An exposed isoleucine on a strand of the target sat where the first and third helices of this 65-residue minibinder came down, while the second helix faced a group of arginines. The target was a type VII secretion system EssD-like domain-containing protein from Pseudomonadota.

Target sequence: MGLSDSGLHAKYRHNENGSLKSATAKIRTEDLGKGTSTNSSSRIFARNLGCEGDDAGHAIGNRLGGSGGKSNVFPQAPSVNRGEFRDFEGDVAESVKRGSNVIVRVVPQYDEGSTRPHSILYQARVDGSTESRIFLNPCSCNC

Starting binder: MRRLTDAEIRAALDRFAADFDRFLERNGISEEELDEQLERPDGERTVAGRFLRGLPALYRWLRRQ

Predicted starting complex, target first:
Amino acid sequence: MGLSDSGLHAKYRHNENGSLKSATAKIRTEDLGKGTSTNSSSRIFARNLGCEGDDAGHAIGNRLGGSGGKSNVFPQAPSVNRGEFRDFEGDVAESVKRGSNVIVRVVPQYDEGSTRPHSILYQARVDGSTESRIFLNPCSCNC
Amino acid sequence: MRRLTDAEIRAALDRFAADFDRFLERNGISEEELDEQLERPDGERTVAGRFLRGLPALYRWLRRQ
């Protein structure tokens, strides 16, 4: 099931250990609001890679058209998922709504050998201008 | 070292991100080239990858408070 005009134009890369390496997508106005929630498969996937309290966090946001499937999730601290990260996704969505050309790239960062990212690099290219943002991913369990 | 405030942590992260953006611009690394570098199996040895290797150290420093 490749990309189509009705589906999000996204590319995903995964590390050998299964963790998300990068997610890149062009976000069109027609993609807004068409994302899907996580499912049992993606939540199990995230739980196996992270710690018990983590969300199965969308790399490309649900509100940006991002899938809730395994390809687009990583183990994410709930406080970040529901806070600063979500807020930034909102800013991106607003740029898309006003007609900007938007490309996003989400690159989780790992210590060697880890399957849980300690931080996330998020880049938004809006009409040719790139802004990077970094979000910590604090772990509340024995990571 | 004294404990960092949330604002100090945010500022440190923003500075690193801004430095990365500036680095990409100064080195003429296009979006397409950055994608290619990030996708390579040896991505850590690429120009962008080497820059990003500073982030784990920053993260550990921030965690020590």

All structures and mutation effects here were inferred from computational predictions, not measured. Mutations were always in the binder, and each mutant was built on and compared with the current lead, initially the starting design.

E31I/L34F replaced Glu31, which formed salt bridges with target Arg105 and Arg125, and Leu34, which leaned on that same Arg105. Incorporating the pair was predicted to reduce affinity sharply. No reliable binding mode emerged, so the contacts could not show which mutation was responsible.

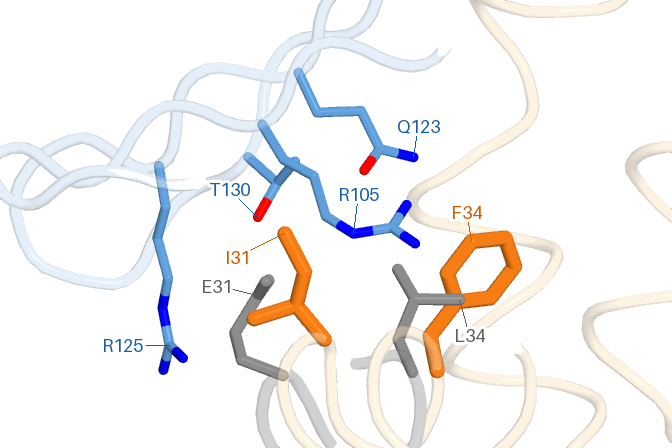
E31I/L34F near target Arg105, Gln123, Arg125 and Thr130, with old side chains gray, new ones orange and target residues blue. In every panel, a dashed line is a polar contact in that particular model; some don't hold up in repeat predictions, and the text doesn't count them.

L13I/F16M/E39Q altered Leu13 and Phe16, both against target Ile134, and Glu39, the salt-bridge partner of target Arg13. Once these were introduced, the binder became much weaker in the prediction, with no settled placement. Reshaped hydrophobic packing and the missing charge may both have contributed.

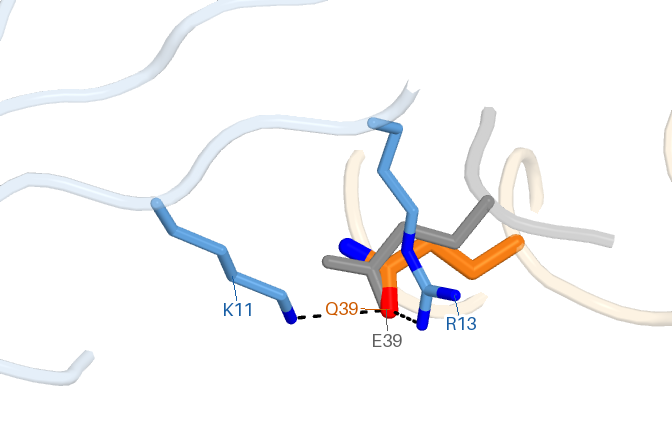
E39Q beside target Lys11 and Arg13.

In L38I/L52K, the original Leu38 had grazed target Lys21, Arg105 and Val107, while Leu52, in the third helix, had rested on target Leu121. Computed binding was greatly diminished, and the pose was uncertain. Pressing a charged lysine against a hydrophobic side chain was one plausible cost.

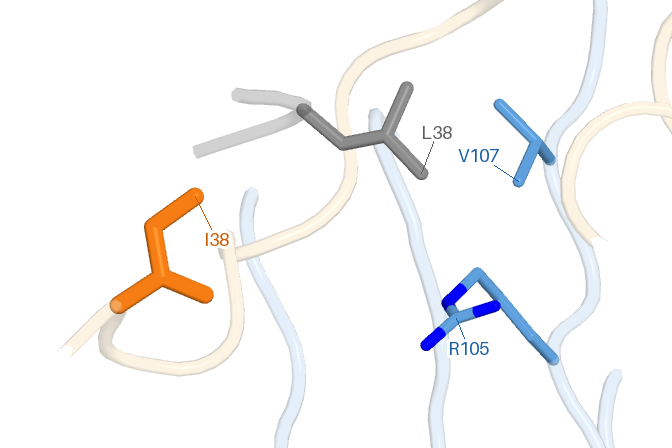
L38I with target Arg105 and Val107.

E31F/E39D changed the glutamates paired with target Arg105 and Arg125 (Glu31) and target Arg13 (Glu39). Incorporating both was predicted to leave affinity about the same, and they were not kept. Asp39 held the salt bridge, while Phe31 spread over target Thr24, Ile103, Val104, Arg105, Gln123, Arg125 and Thr130. Arginines offer a ring both aliphatic stems and flat cationic faces, so packing may have offset the lost ion pairs.

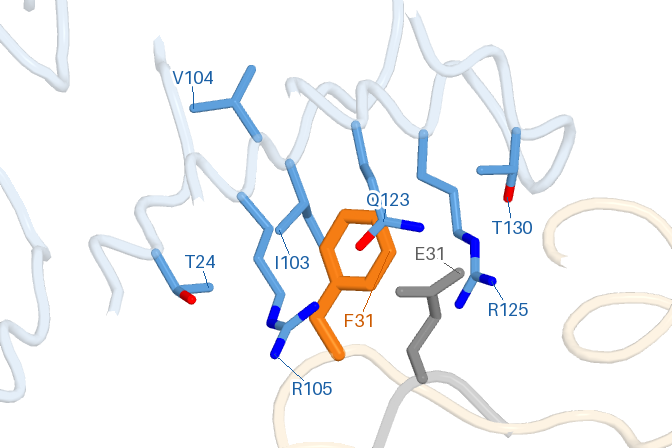
E31F among target Ile103, Arg105, Gln123 and Arg125.

L13Y/L55S/P56L replaced two leucines touching target Ile134 and a proline that brushed target Asp111 and His118. With these in place, the modelled binder became far weaker and had no dependable pose. Tyrosine may have crowded the hydrophobic patch while the small serine left part of it uncovered.

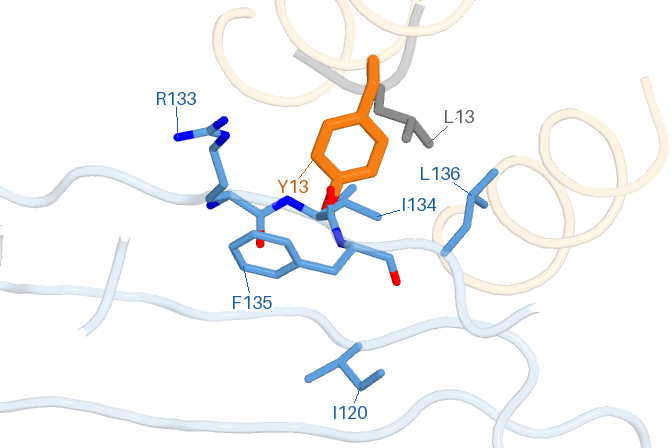
L13Y near target Ile134, Phe135 and Leu136.

For L52I/Y59W, the existing contacts were Leu52 on target Leu121 and Tyr59 on target His118 and Leu136. Predicted binding fell steeply, leaving no trustworthy contacts to inspect. Both swaps conserved the general chemistry, which suggested that shape mattered at one or both positions.

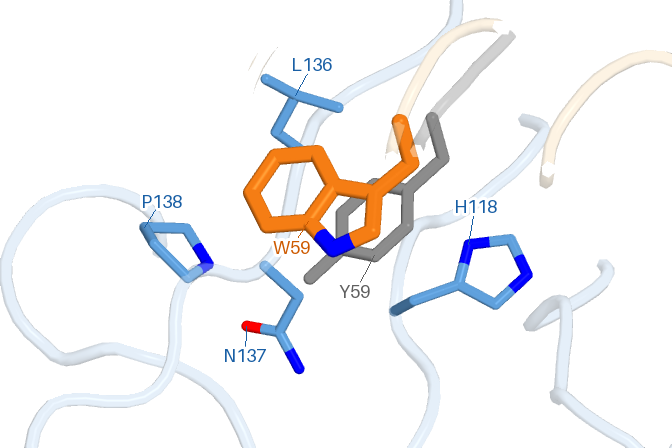
Y59W beside target His118 and Leu136.

L34W/L38F enlarged Leu34, which lay against target Arg105, and Leu38, which only skimmed that area. The pair was expected to cut affinity severely, and the binder could not be placed with confidence. Two bulky rings a helical turn apart may have been too much to accommodate.

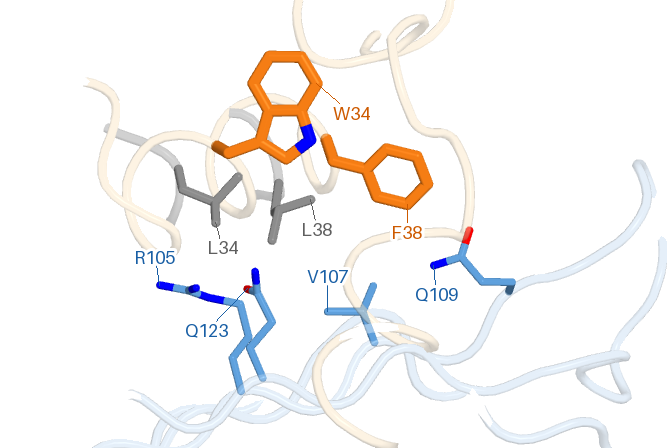
L34W/L38F with target Arg105, Val107, Gln109 and Gln123.

E31Q/L52H/R63A changed the arginine-pairing Glu31, Leu52 on target Leu121, and Arg63, which had no consistent partner. Once mutated, the binder became much weaker by prediction, with an unresolved pose. A polar histidine at a hydrophobic contact was one suspect, as was neutralizing position 31 without adding a ring.

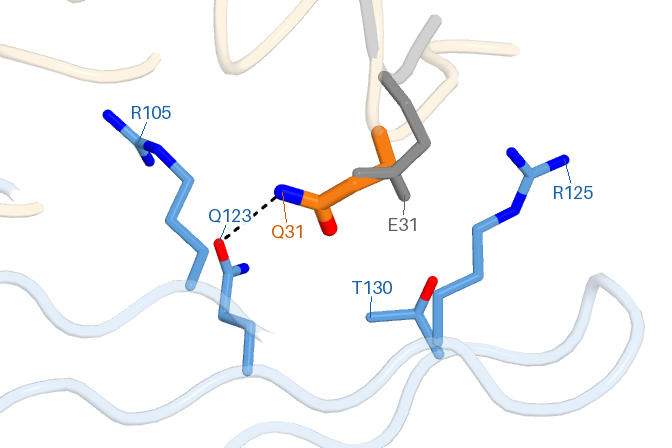
E31Q near target Arg105, Arg125 and Thr130.

L34M/L62I swapped Leu34, on target Arg105, and Leu62, which made no lasting contact. Modelled binding was roughly preserved, and the starting design remained the current lead. Met34 still lay on target Arg105, and Ile62 just reached target Leu136. Flexible methionine probably fitted much the same space as leucine.

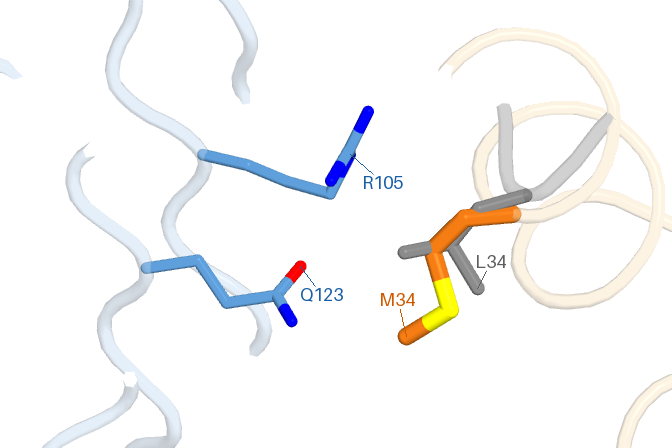
L34M beside target Arg105 and Gln123.

F16V/D35L shrank Phe16, a neighbour of target Ile134, and replaced Asp35, which paired with target Arg105. Incorporating them was predicted to lower affinity greatly. No clear complex formed in the model, but valine has less reach and leucine cannot make a salt bridge, so either could have mattered.

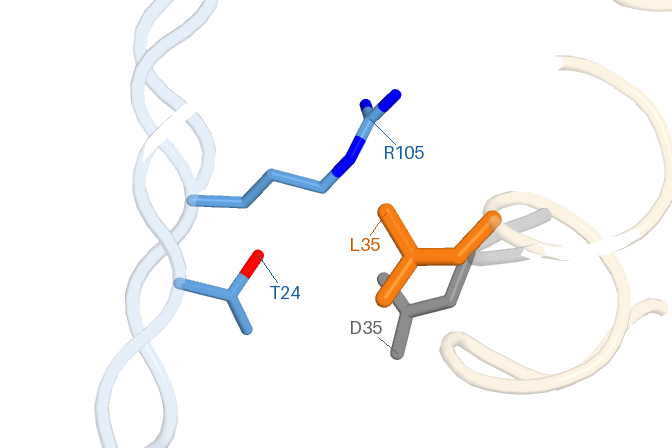
D35L with target Thr24 and Arg105.

L13I/E31R/D35W changed Leu13, on target Ile134 and Leu136, and both acids that engaged target Arg105. The result was a far weaker predicted binder with no convincing orientation. Removing two negative charges and adding a positive one opposite arginines likely turned attraction into repulsion.

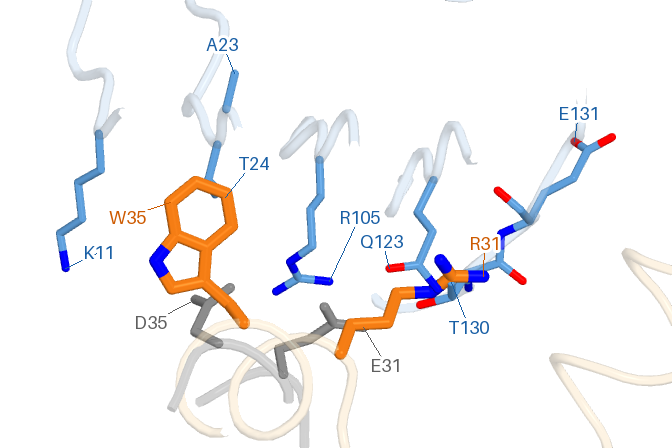
E31R/D35W near target Lys11, Thr24, Arg105 and Thr130.

In R10E/L13M/A17S, Arg10 had paired with target Glu84 and hydrogen-bonded to the backbone of target Ile134, a residue that binder Leu13 and Ala17 also touched. Computed binding was strongly diminished, and the geometry was unreliable. Glu10 may have repelled target Glu84, though the other mutations could share the blame.

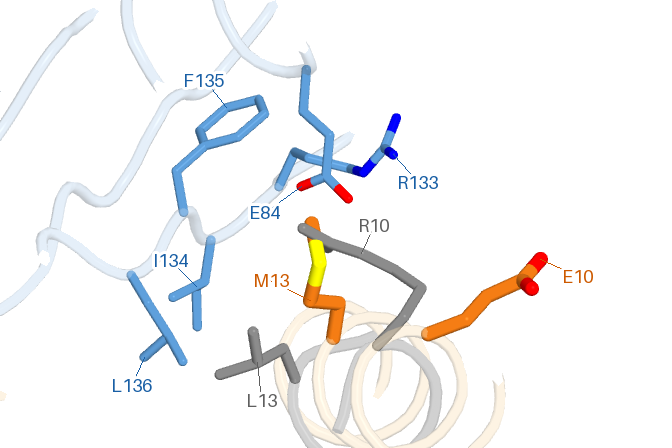
R10E/L13M with target Glu84, Arg133, Ile134 and Leu136.

A17I/L52V replaced Ala17, close against target Ser132 and Ile134, and Leu52, on target Leu121. Adding these was predicted to reduce affinity heavily, and no firm pose was found. Both new residues are beta-branched, which helices tend to disfavor, and isoleucine may have outgrown the alanine's space.

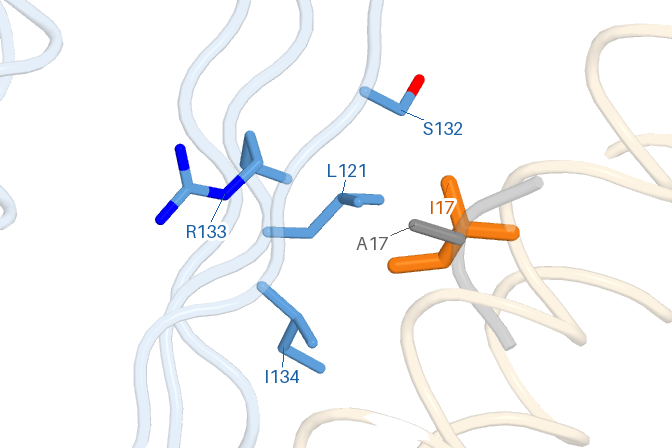
A17I beside target Leu121, Ser132 and Ile134.

L34Y/L55N/L62G exchanged three leucines: Leu34 on target Arg105, Leu55 on target Gln109 and Ile134, and Leu62, which had no regular target contact. Once these were introduced, the binder became far weaker in the model, and its position was ill-defined. Asparagine probably made a poor cover for target Ile134, although the larger tyrosine or a helix-loosening glycine could also have hurt.

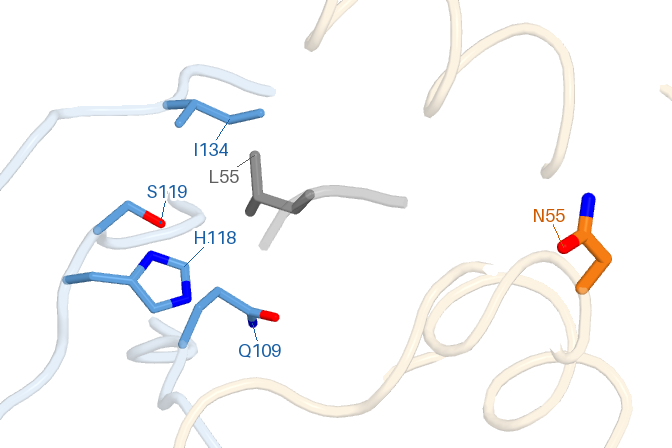
L55N near target Gln109, His118, Ser119 and Ile134.

D14N/R40H changed Asp14, salt-bridged to target Arg133, and the loop residue Arg40, whose backbone hydrogen-bonded to target Lys21. Predicted binding was greatly enhanced, and this mutant became the current lead.

The pose shifted. Asn14 settled against target Ile134 and hydrogen-bonded to its backbone, His40 had no steady partner, and binder Arg10 moved away from the like-charged target Arg133 and onto target Leu136. An amide can both donate and accept hydrogen bonds, which may suit exposed strand backbone. Removing a positive charge near target Lys21 could also have helped, and neither mutation was tried alone.

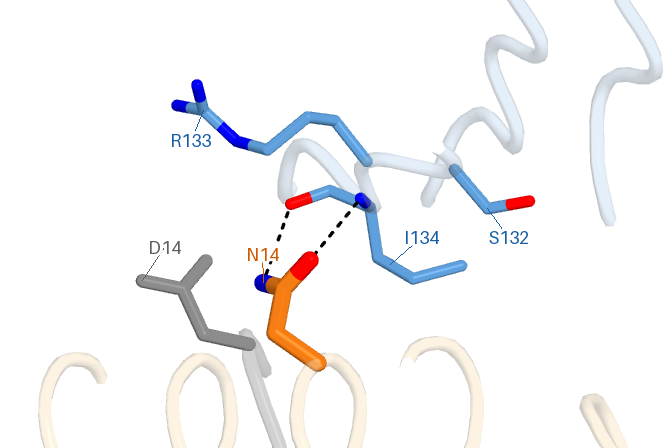
D14N with target Ser132, Arg133 and Ile134.

R10Q/E31F/P56R touched all three helices. In the current lead, Arg10 lay on target Leu136, Glu31 rested on target Ile103 while pairing with target Arg105 and Arg125, and Pro56 grazed target Gln109, Tyr110 and His118. Incorporating the three was predicted to boost affinity substantially, making this mutant the current lead, with D14N/R40H retained.

Gln10 hydrogen-bonded to target Glu84 and the backbone of target Leu136, and nestled against target Ile134 and Phe135. Phe31 covered target Ile103 through Arg105, Gln123 through Arg125, and Thr130. Arg56 only brushed target Tyr110. A second amide along the strand and a broad aromatic contact were both plausible gains. However, E31F had made little difference alongside E39D in the starting design, so no single mutation could take the credit.

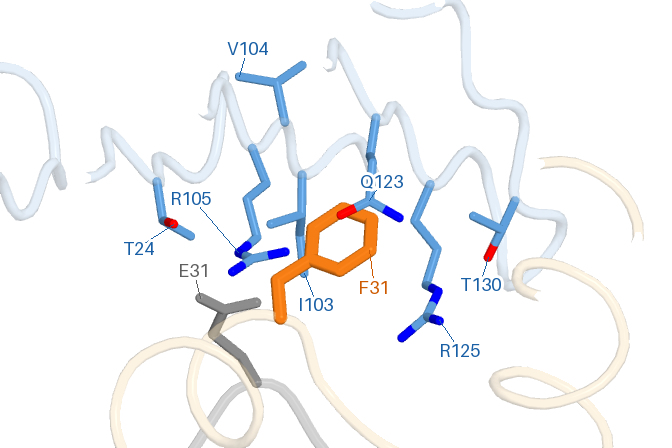
E31F among target Thr24, Ile103, Arg105, Gln123, Arg125 and Thr130.

E39Y/L55M replaced Glu39, still paired with target Arg13, and Leu55, which sat on target Gln109 and Ile134. With both introduced, the binder became much weaker by prediction, and they were dropped. Tyr39 stayed against target Arg13 and hydrogen-bonded to target Ser22, but the salt bridge was gone. Met55 kept target Ile134 and lost target Gln109. The new hydrogen bond apparently did not make up for what the two positions gave away.

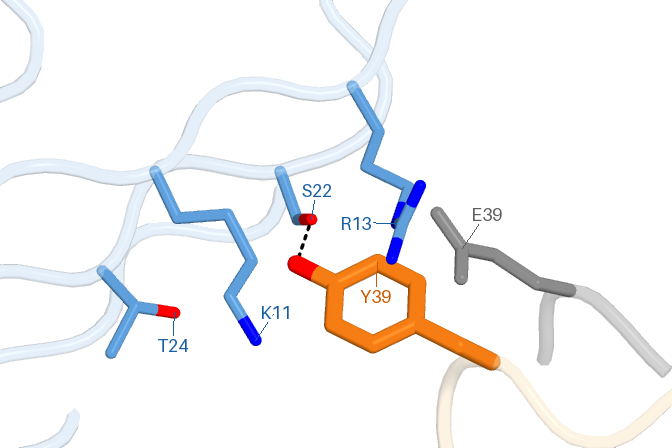
E39Y beside target Lys11, Arg13, Ser22 and Thr24.

L38F/E39F put rings in place of Leu38, whose backbone hydrogen-bonded to target Lys21, and Glu39, the partner of target Arg13. Computed binding was sharply diminished, so the current lead stood. Phe38 lay against target Lys21 and Val107, and Phe39 against target Arg13 and Lys21. Besides the salt bridge at position 39, those from binder Glu32 to target Lys11 and from binder Asp35 to target Arg13 disappeared. This basic patch seemed to prefer a network of acids to added aromatic packing.

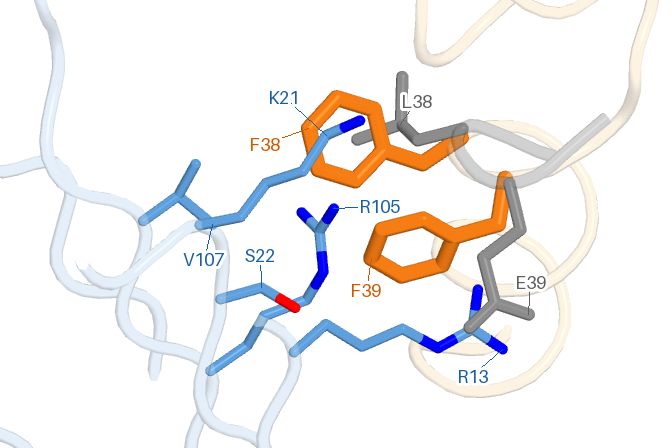
L38F/E39F with target Arg13, Lys21, Ser22, Arg105 and Val107.

The best design overall was R10Q/D14N/E31F/R40H/P56R, predicted to bind far better than the starting design and with a confidently modelled interface.

Final binder: MRRLTDAEIQAALNRFAADFDRFLERNGISFEELDEQLEHPDGERTVAGRFLRGLRALYRWLRRQ

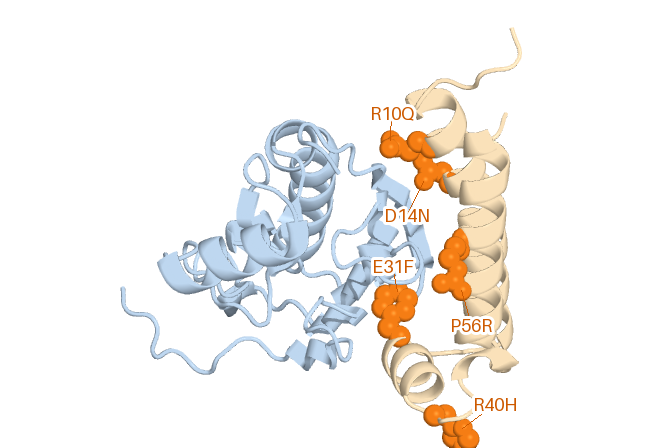
The whole final complex, with the target pale blue, the binder pale orange and the side chains that differ from the start as orange spheres.

Along the target strand around Ile134, the predictions favored neutral amides at binder positions 10 and 14, where they could hydrogen-bond to exposed backbone, with binder Asp21 holding target Ser132 further along. They also favored keeping the hydrophobic cover as it was: Leu13 and Leu55 on target Ile134, Tyr59 on target His118 and Leu136, and Leu52, which ended up on target Val107. Every mutant that altered one of these four had much weaker predicted binding, though always with other mutations present.

On the target's basic side, the predictions favored phenylalanine at binder position 31, across target Arg105 and Arg125, and leucine or methionine at 34. Acids at 32, 35 and 39 supplied the partners for target Lys11, Arg13 and Arg105. The mutations to avoid, judging from combinations, were removing the charge at 35 or 39, placing arginine at 31, crowding 34 or 38 with rings, and putting polar residues at 52 or 55 or beta-branched ones at 13 or 52.